# Supplementary Note: Interface Mutations in a Nanobody Against L-2-Amino-Thiazoline-4-Carboxylic Acid Hydrolase

The target was L-2-amino-thiazoline-4-carboxylic acid hydrolase from *Streptoalloteichus hindustanus*.

Target sequence, numbered from the first residue shown: MAEDTPDPVPTAIRHATERLRRYHRLRALHGASHARELMVREETANQAATLGPLLGADTLATGFARAVPILASLGLVVDFVDVSTGDEDAALELMITCTCLRAAEELGAAEREPVLCDVELAAACRALPVLSAQVLARQTDGRPCCVFRYARRRDANPGVASDPAVDGTHSDQGRGDHDE

Starting nanobody, numbered sequentially rather than by an antibody scheme: QVQLQESGGGLVQAGGSLRLSCAASGGTDSIIATGWFRQAPGKEREFVAASIGYSGIGYYADSVRGRFTISRDNAKNTVYLEMNSLKPEDTAVYYCAAQRYDGDLTFGVEGFGFWGQGTQVTVSS

Predicted starting complex, target first:
């Protein structure tokens, strides 16, 4: 038999693997809830920088679709579907490449905890309070793909704060917390 | 409303191949999956494969993984099922189906709200 040469691990999966390893260390030191809180805090600026500019588009689906080629170059297979209603601009993210499962495989870990996606969604909503997010399906639960729903009200202004800090603590919708 | 039309069914010998097509017409807004189910006589309709979103990435039932390939041509609004290494057990009516997002997700037959009329595939020994 010819010897196998494994394909290189995609960039996004290498990054996810380092983030999952960090989570396991923080969880061992501080418990799961505190570890998640630390990682959400660390991720918030990145979500502001990466998602914030995409909110300038007329719809979330159009804006987020601009990231598809970049995500593909990093090894992430994702698509966005417009699911807007009369009052709500909304998009589904359909993700075939579950970073949590792939990262657990790289670490040889048995746990299928969806912590990386939960941290990213919570950080996005903290960084961008106009945006809400919720999980509709997870590959860690055996579903065919991960499905996340992002939404904002149709009259939300991209990136312009009209009243600074008084009500900006967080959105109640789109906590990545559970439990569905 | 979304209308689905299958074509490409027929009679084929075991080990052979067929390609099914599903052309969609009408509004496709909020369609999150298009795929194939099949129903053999006396059996319940079962999932075969689906193209998730518009990217052409497929999800397959275990019984067909590695033998069937789903693909998509967005310019023609058409989903294809290429069926290879066919077995007599693959004999069934094949239905194209689509799921529109309506606030909930169910990936089984009950989540698919739009259906074609079906095309017969018969695999002889």
């Amino acid at each position: 038999m010819a010897e196998d040469t494994p394909d290189p691990v995609p960039t996004a999966i290498r990054h996810a693997t380092e983030r999952l390893r960090r989570y396991h260390r923080l969880r061992a030191l501080h418990g799961a809830s505190h570890a998640r809180e630390l990682m959400v805090r660390e991720e918030t600026a990145n979500q502001a920088a990466t998602l914030g500019p995409l909110l300038g588009a007329d719809t979330l689906a159009t804006g987020f679709a601009r990231a598809v080629p970049i995500l593909a170059s990093l090894g992430l297979v994702v698509d966005f579907v417009d699911v807007s209603t009369g009052d709500e601009d909304a998009a589904l993210e359909l993700m075939i490449t579950c970073t949590c499962l792939r990262a657990a495989e790289e670490l040889g870990a048995a746990e299928r905890e969806p912590v990386l996606c939960d941290v990213e969604l919570a950080a996005a909503c903290r960084a961008l309070p106009v945006l809400s997010a919720q999980v509709l399906a997870r590959q860690t639960d055996g579903r065919p793909c991960c499905v996340f729903r992002y939404a904002r009200r149709r009259d939300a202004n991209p990136g312009v704060a009209s009243d600074p800090a008084v009500d900006g603590t967080h959105s109640d919708q789109g906590r990545g917390d559970h439990d569905e | 409303q979304v209308q689905l039309q299958e074509s490409g069914g027929g009679l084929v010998q075991a080990g052979g191949s067929l390609r099914l097509s599903c052309a969609a017409s009408g509004g496709t807004d909020s369609i999150i999956a298009t795929g194939w189910f099949r129903q053999a006589p006396g059996k319940e309709r079962e999932f075969v494969a689906a193209s998730i979103g518009y990217s052409g990435i497929g999800y397959y039932a275990d019984s067909v993984r590695g033998r069937f390939t789903i693909s998509r041509d967005n310019a023609k609004n058409t989903v294809y099922l290429e069926m290879n290494s066919l077995k007599p057990e693959d004999t069934a009516v094949y239905y194209c189906a689509a799921q529109r997002y309506d606030g909930d997700l169910t990936f089984g037959v009950e989540g698919f709200g739009f259906w074609g009329q079906g095309t017969q595939v018969t695999v002889s020994s």

All structures and binding outcomes below were computed from modelled interfaces; none has been measured.

## S55T/Y59R

The first variant changed two CDR2 residues of the starting nanobody, S55→T and Y59→R, and was expected to be a weaker binder than this template. In the template, the backbone of S55 hydrogen-bonded to target D79, and Y59 packed against target P144. The variant's own contacts could not be modelled reliably. One possible reason is that R59 placed a positive charge near target R143, the neighbor of P144. The starting nanobody remained the template.

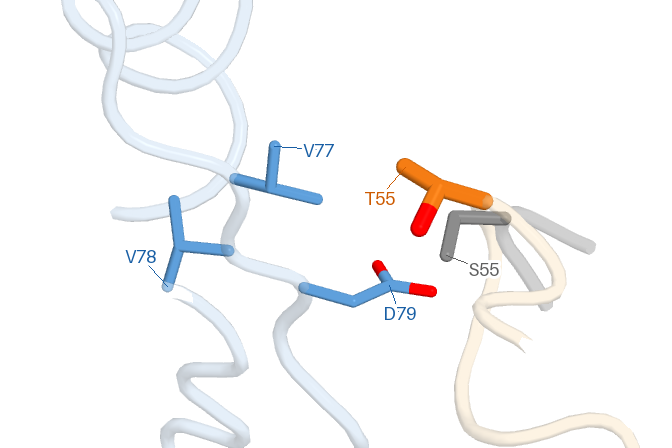
S55→T near target residues V77, V78 and D79, with the variant laid onto the earlier design's pose; old side chain gray, new one orange, target residues blue. The close-ups each come from a single predicted structure, whose polar contacts are dashed; the text goes by what most predictions agree on, which may be fewer bonds.

## I32L/T106N

I32→L in CDR1 and T106→N in CDR3 were introduced together into the starting nanobody. The predicted outcome was weaker binding. I32 had packed on target V81, while T106 had made only slight contact with target R143. No dependable placement emerged for L32 or N106, so the contacts do not explain the loss. Leucine is about as large and nonpolar as isoleucine, which suggests that side-chain shape may matter here. The template was unchanged.

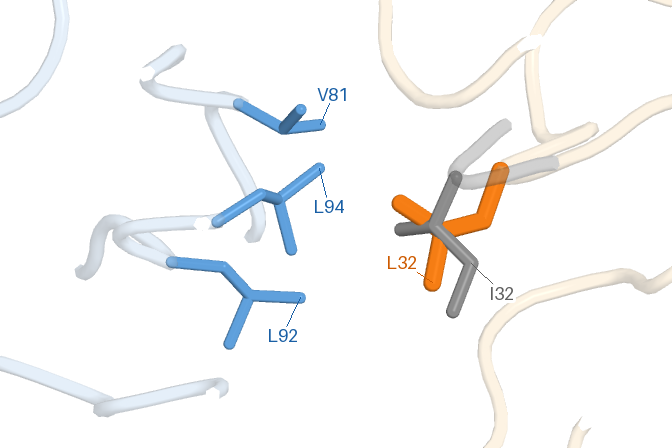
I32→L near target residues V81, L92 and L94.

## S55R/Y101F

This variant combined S55→R in CDR2 with Y101→F in CDR3, and was expected to be a stronger binder than the starting nanobody. R55 kept the backbone hydrogen bond to target D79, and its side chain added a salt bridge with D79 and packing on V68. F101 packed on target V83, L92 and L136, just as Y101 had.

Elsewhere, the Y54 side chain gained a hydrogen bond to the backbone of target D82, and D104 gained a salt bridge with R143. I32 lost its packing on V81, and L105 lost its packing on L136. The new charge pairing at D79 probably helped, though the two mutations were not separated. Both were carried forward in the new template.

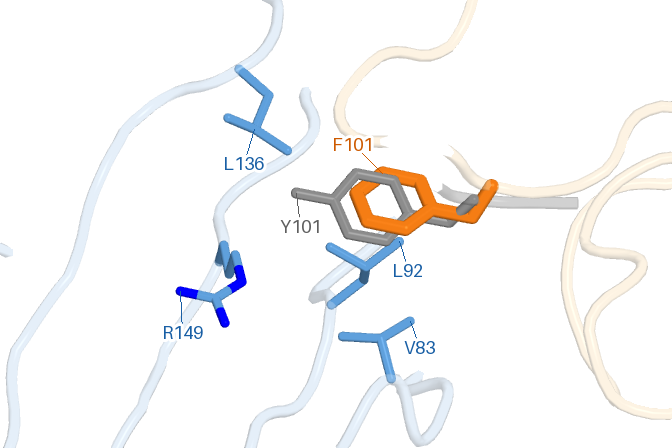
Y101→F near target residues V83, L92 and L136.

## G53D/R55K

Two CDR2 mutations, G53→D and R55→K, were made in the S55R/Y101F template. The variant was expected to be a much weaker binder. G53 had lain close to target D79, V81 and L94 with little contact, while R55 had held D79 through its salt bridge and backbone hydrogen bond. The new side chains had no trustworthy modelled position. D53 would have brought a negative charge close to the negative charge of D79, a plausible source of repulsion. The template stayed as it was.

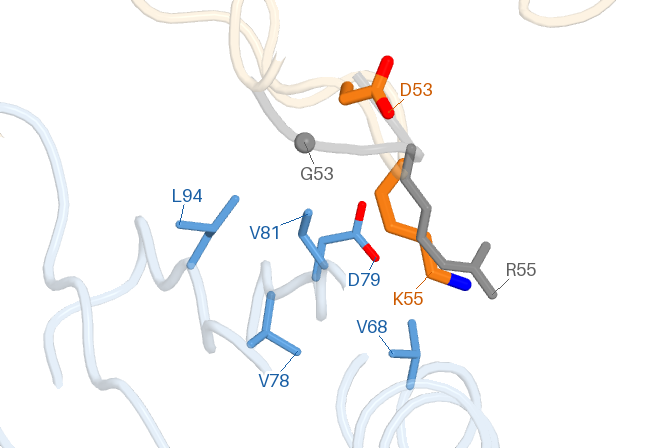
G53→D and R55→K near target residues V68, V78, D79, V81 and L94, with the variant laid onto the earlier design's pose.

## F101L/G103F

In CDR3, F101→L and G103→F were tested together, and binding was predicted to be much weaker than the template's. F101 had packed on target V83, L92 and L136; G103 had only brushed L136. The model gave no clear position for either replacement. The variant exchanged one aromatic ring for a smaller side chain and put a large ring where there had been no side chain, so crowding at position 103 is a possible cause. Neither mutation was retained.

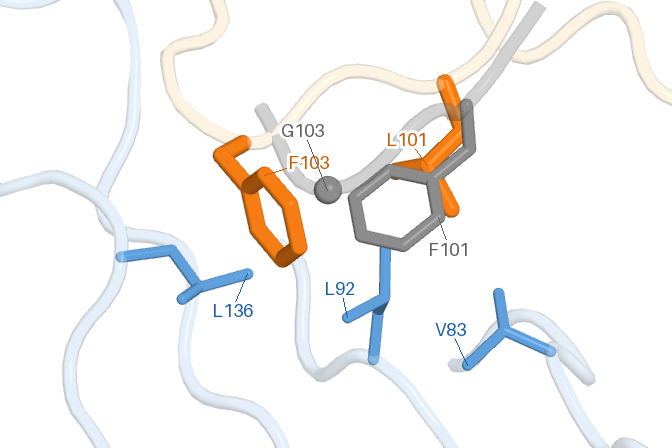
F101→L and G103→F near target residues V83, L92 and L136.

## I32F/L105F

I32→F in CDR1 and L105→F in CDR3 each introduced an aromatic ring. Together they were expected to make a much stronger binder than the S55R/Y101F template. I32 had made only marginal contact with target V81 and L92, whereas F32 packed on L94 and C145. L105 had packed on V147, with a backbone hydrogen bond to R143; F105 instead packed on L136, A137 and V147.

D104 exchanged its salt bridge with R143 for a backbone hydrogen bond to the same residue. The larger nonpolar rings probably suited this largely nonpolar surface, but the pair cannot be divided into separate contributions. Both mutations joined the template.

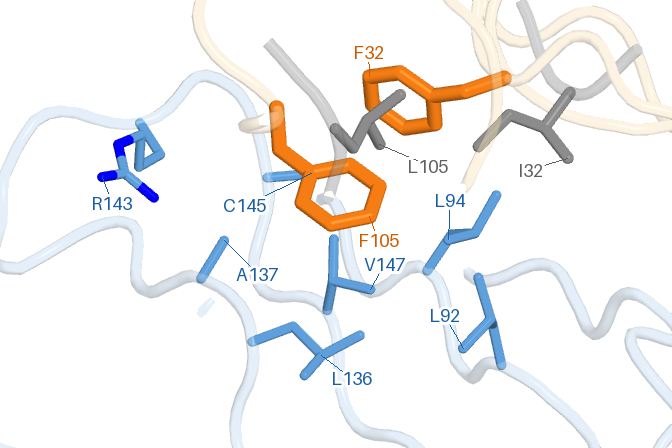
I32→F and L105→F near target residues L92, L94, L136, A137, R143, C145 and V147.

## F101T

A single CDR3 mutation, F101→T, was made in the updated template, and the variant was expected to be a stronger binder. F101 had packed on target V81, V83 and L92. The smaller T101 kept V83 and L92 but gave up V81.

Other contacts shifted as well: I52 packed on L94, I57 packed on V78, and R55 recovered its salt bridge with D79 while losing a side-chain hydrogen bond to the backbone of V78. These gains may have outweighed the lost packing, although the contacts do not show why threonine would bring them about. T101 was carried forward alongside F32, R55 and F105.

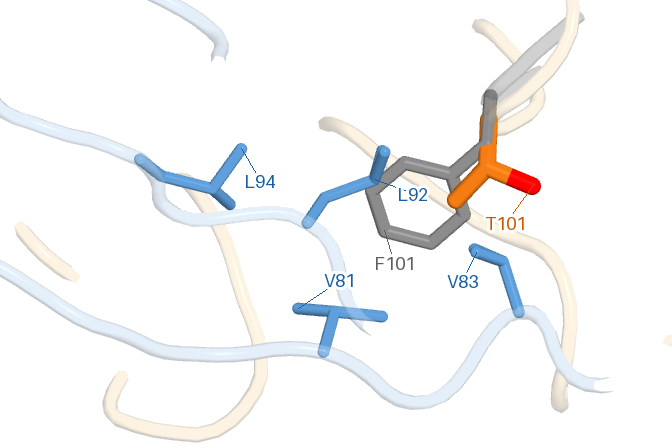
F101→T near target residues V81, V83, L92 and L94.

## T101N/D104N

With T101→N and D104→N, both in CDR3, the variant was expected to be a much weaker binder than the new template. The direct contacts looked the same: N101 still packed on target V83 and L92, and the backbone of N104 still hydrogen-bonded to R143. The losses lay in CDR2, where I52 no longer packed on L94, Y54 lost its side-chain hydrogen bond to the backbone of D82, and R55 lost its salt bridge with D79. Asparagine's greater polarity may have suited the nonpolar surroundings of position 101 poorly. The template was kept.

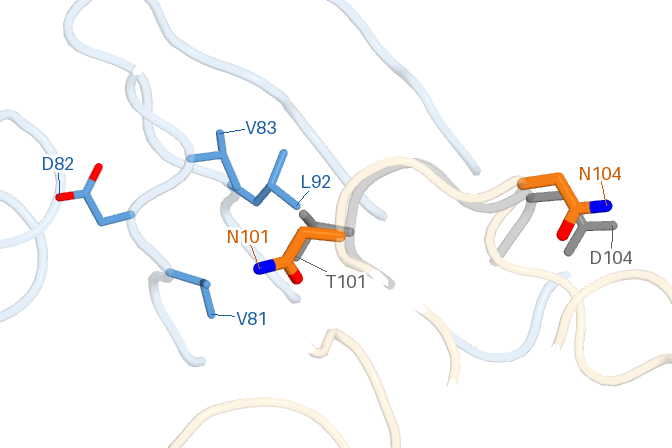
T101→N and D104→N near target residues V81, D82, V83 and L92.

## G53S/F105Y

This variant paired G53→S in CDR2 with F105→Y in CDR3, and its predicted binding was much weaker. Y105 preserved the packing of F105 on target L92, L136, A137 and V147. S53 formed no stable contact with the target, and nearby R55 lost both its packing on V68 and its backbone hydrogen bond to D79. The disturbance therefore appeared around CDR2, possibly because serine added bulk there, but this pair alone could not assign the cause. The template did not change.

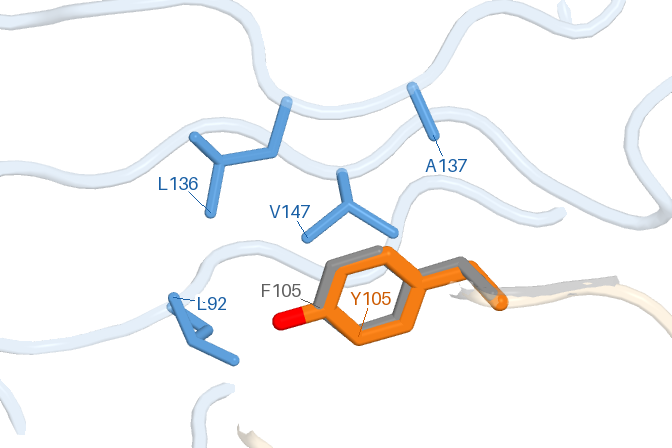
F105→Y near target residues L92, L136, A137 and V147.

## R55W/D104W

Tryptophan replaced two charged residues, R55 in CDR2 and D104 in CDR3. The variant was expected to be a much weaker binder than the template. R55 had paired with target D79 and packed on V68; the backbone of D104 had hydrogen-bonded to R143. Neither tryptophan could be placed with confidence. W55 cannot supply the positive charge that answered D79, which may account for part of the loss. R55 and D104 stayed in the template.

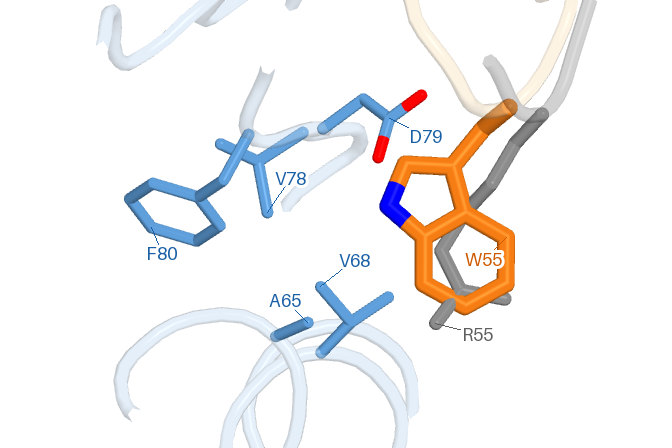
R55→W near target residues A65, V68, V78, D79 and F80, with the variant laid onto the earlier design's pose.

## G53S

Here G53→S was tested alone, and this one CDR2 mutation was expected to give a much weaker binder. S53 did gain a hydrogen bond to target D79 and packed on it. Meanwhile, I52 lost its packing on L94, and Y54 lost both its backbone hydrogen bond to D79 and its packing on V81. Even a small side chain may be too large at this position without displacing its neighbors. Glycine remained in the template.

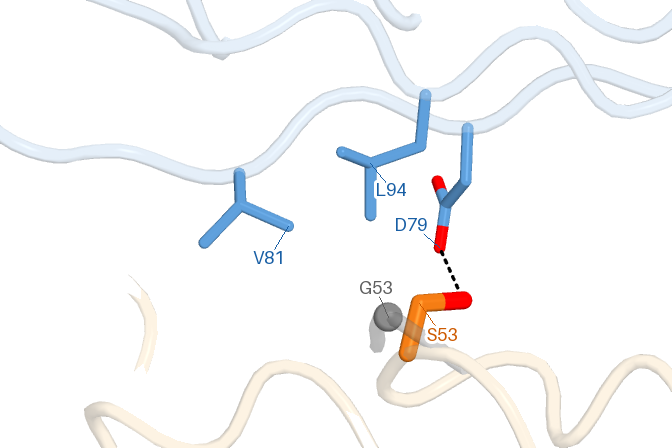
G53→S near target residues D79, V81 and L94.

## F32L/R55K

F32→L in CDR1 and R55→K in CDR2 were combined, and the variant was expected to be a weaker binder. L32 kept the packing on target L94 but lost C145. K55 kept its backbone hydrogen bond to D79 and packed on that residue, yet lost the salt bridge and the contact with V68. Packing by I52 on L94 and by T101 on L92 also disappeared. The smaller, non-aromatic side chain at position 32 may have covered less of the nonpolar surface. The template was retained.

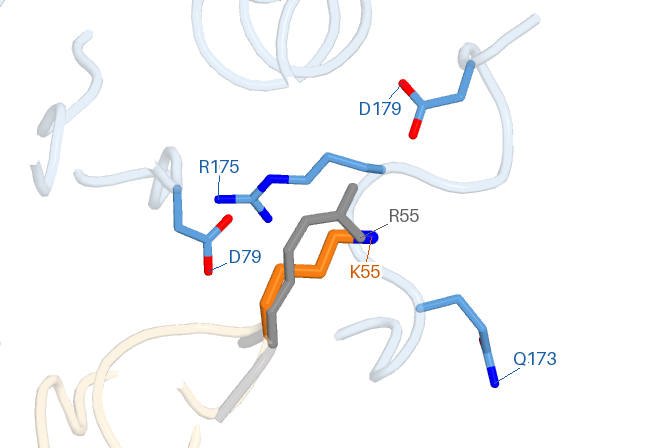
R55→K near target residues D79, Q173, R175 and D179, with the old binder laid onto the new pose.

## T101F/F107G

Two CDR3 mutations, T101→F and F107→G, produced a variant expected to be a much weaker binder. The first restored the phenylalanine of an earlier template; the second removed a ring that had packed on target P144. The modelled pose was too uncertain to show what replaced these contacts. Losing the whole side chain at position 107 probably cost nonpolar packing, though the mutation was not tested alone. T101 and F107 were kept.

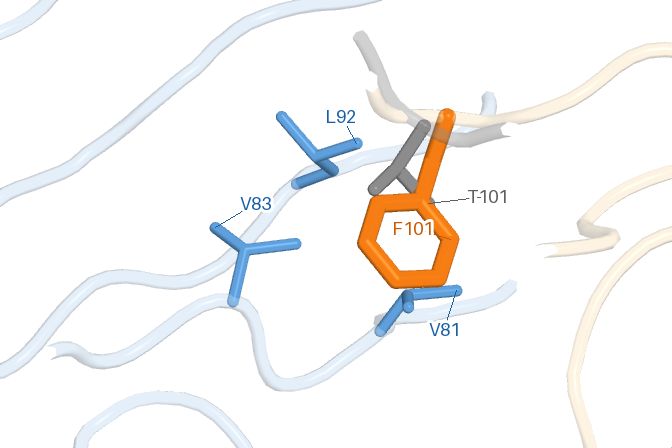
T101→F near target residues V81, V83 and L92.

## F32R/D104Q

F32→R in CDR1 and D104→Q in CDR3 were made together, with much weaker binding predicted. F32 had packed on target L94 and C145, and the backbone of D104 had hydrogen-bonded to R143. The modelling left the positions of R32 and Q104 unresolved. A charged arginine was probably a poor substitute for an aromatic ring beside L94 and C145. The template again stood.

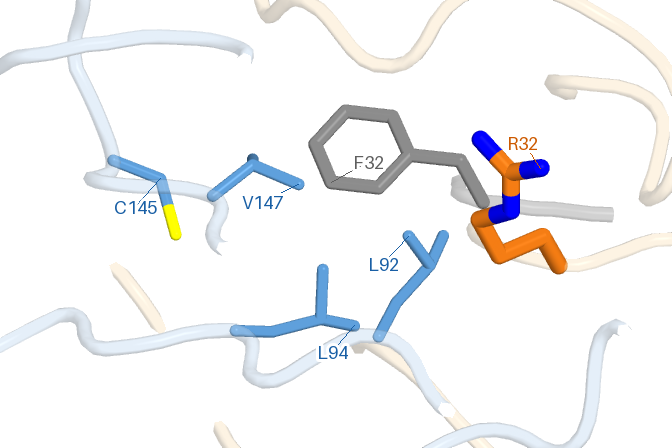
F32→R near target residues L92, L94, C145 and V147.

## R55S

R55→S returned one CDR2 position to its starting residue while leaving the rest of the template intact. This variant was expected to be a weaker binder. S55 kept the backbone hydrogen bond to target D79 and added another hydrogen bond to it, but the salt bridge and the packing on V68 were gone. Y54 also lost its packing on V81 and its side-chain hydrogen bond to the backbone of D82. Serine's lack of charge offers a simple explanation. R55 was retained.

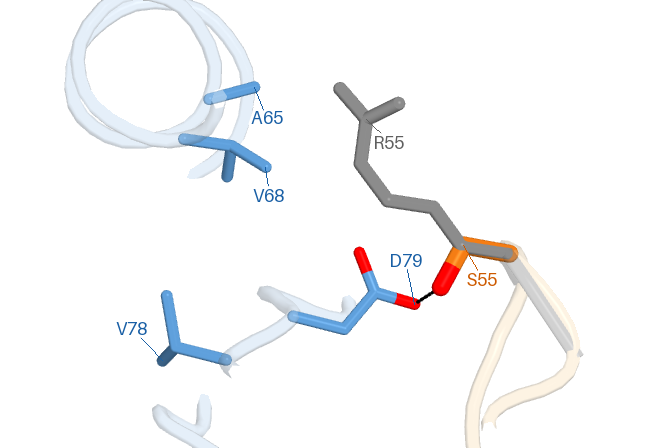
R55→S near target residues A65, V68, V78 and D79.

## F32L/Y54Q

F32→L in CDR1 was paired with Y54→Q in CDR2, and the variant was expected to be a weaker binder than the template. L32 packed on target L94 but not C145. Q54 kept only the backbone hydrogen bond to D79, losing the packing on V81 and the side-chain hydrogen bond to the backbone of D82. Replacing two aromatic side chains probably reduced nonpolar contact, but their separate effects remain unknown. Neither mutation was adopted.

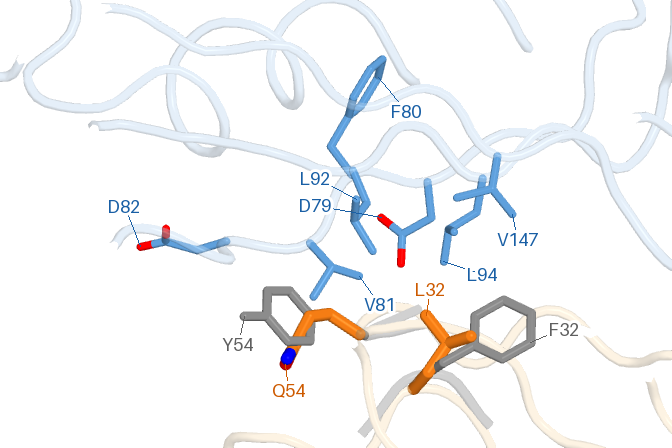
F32→L and Y54→Q near target residues D79, F80, V81, D82, L92, L94 and V147.

## Overall best design

The best design was the F101T variant, which carried I32F, S55R, Y101T and L105F relative to the starting nanobody. It was expected to be a much stronger binder than the start.

Final nanobody: QVQLQESGGGLVQAGGSLRLSCAASGGTDSIFATGWFRQAPGKEREFVAASIGYRGIGYYADSVRGRFTISRDNAKNTVYLEMNSLKPEDTAVYYCAAQRTDGDFTFGVEGFGFWGQGTQVTVSS

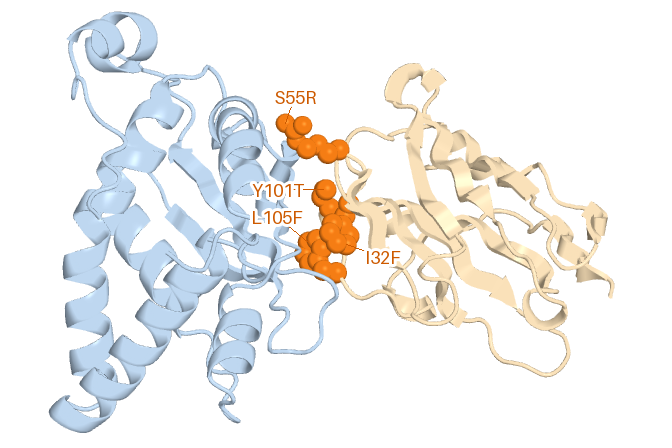
The whole final complex, with the target pale blue, the binder pale orange, and side chains that differ from the start shown as orange spheres.

## What this target wants from a binder

The predictions favor a positively charged side chain at binder position 55, facing target D79. Arginine has the clearest support, because restoring serine alone weakened predicted binding. Lysine and tryptophan also did worse, but only alongside other mutations.

Next to it, position 53 should stay glycine: serine alone was predicted to be strongly harmful, even though it made a new hydrogen bond. A local contact gained is no guarantee of a better interface. Tyrosine at position 54 offers both packing on V81 and a hydrogen bond to the backbone of D82, although its replacement was tested only together with F32L.

Aromatic, nonpolar side chains appear to suit positions 32 and 105, which face L94 and C145, and L92, L136, A137 and V147, respectively. Phenylalanine entered both positions at once, so its separate contributions are uncertain. Leucine or arginine at position 32 appeared only in weaker predicted pairs. Tyrosine at 105 remains unresolved, since it was tested only with the harmful G53S.

At position 101, threonine was favored over phenylalanine in a direct comparison, so a larger ring is not always better. Asparagine there is a doubtful choice, having been tested only with D104N. Keeping tyrosine at 59 and phenylalanine at 107, both against P144, is also prudent, though neither was tested alone. Overall, the predictions favor matching the charge of D79, covering the nonpolar surface with well-placed side chains, and avoiding added bulk at position 53.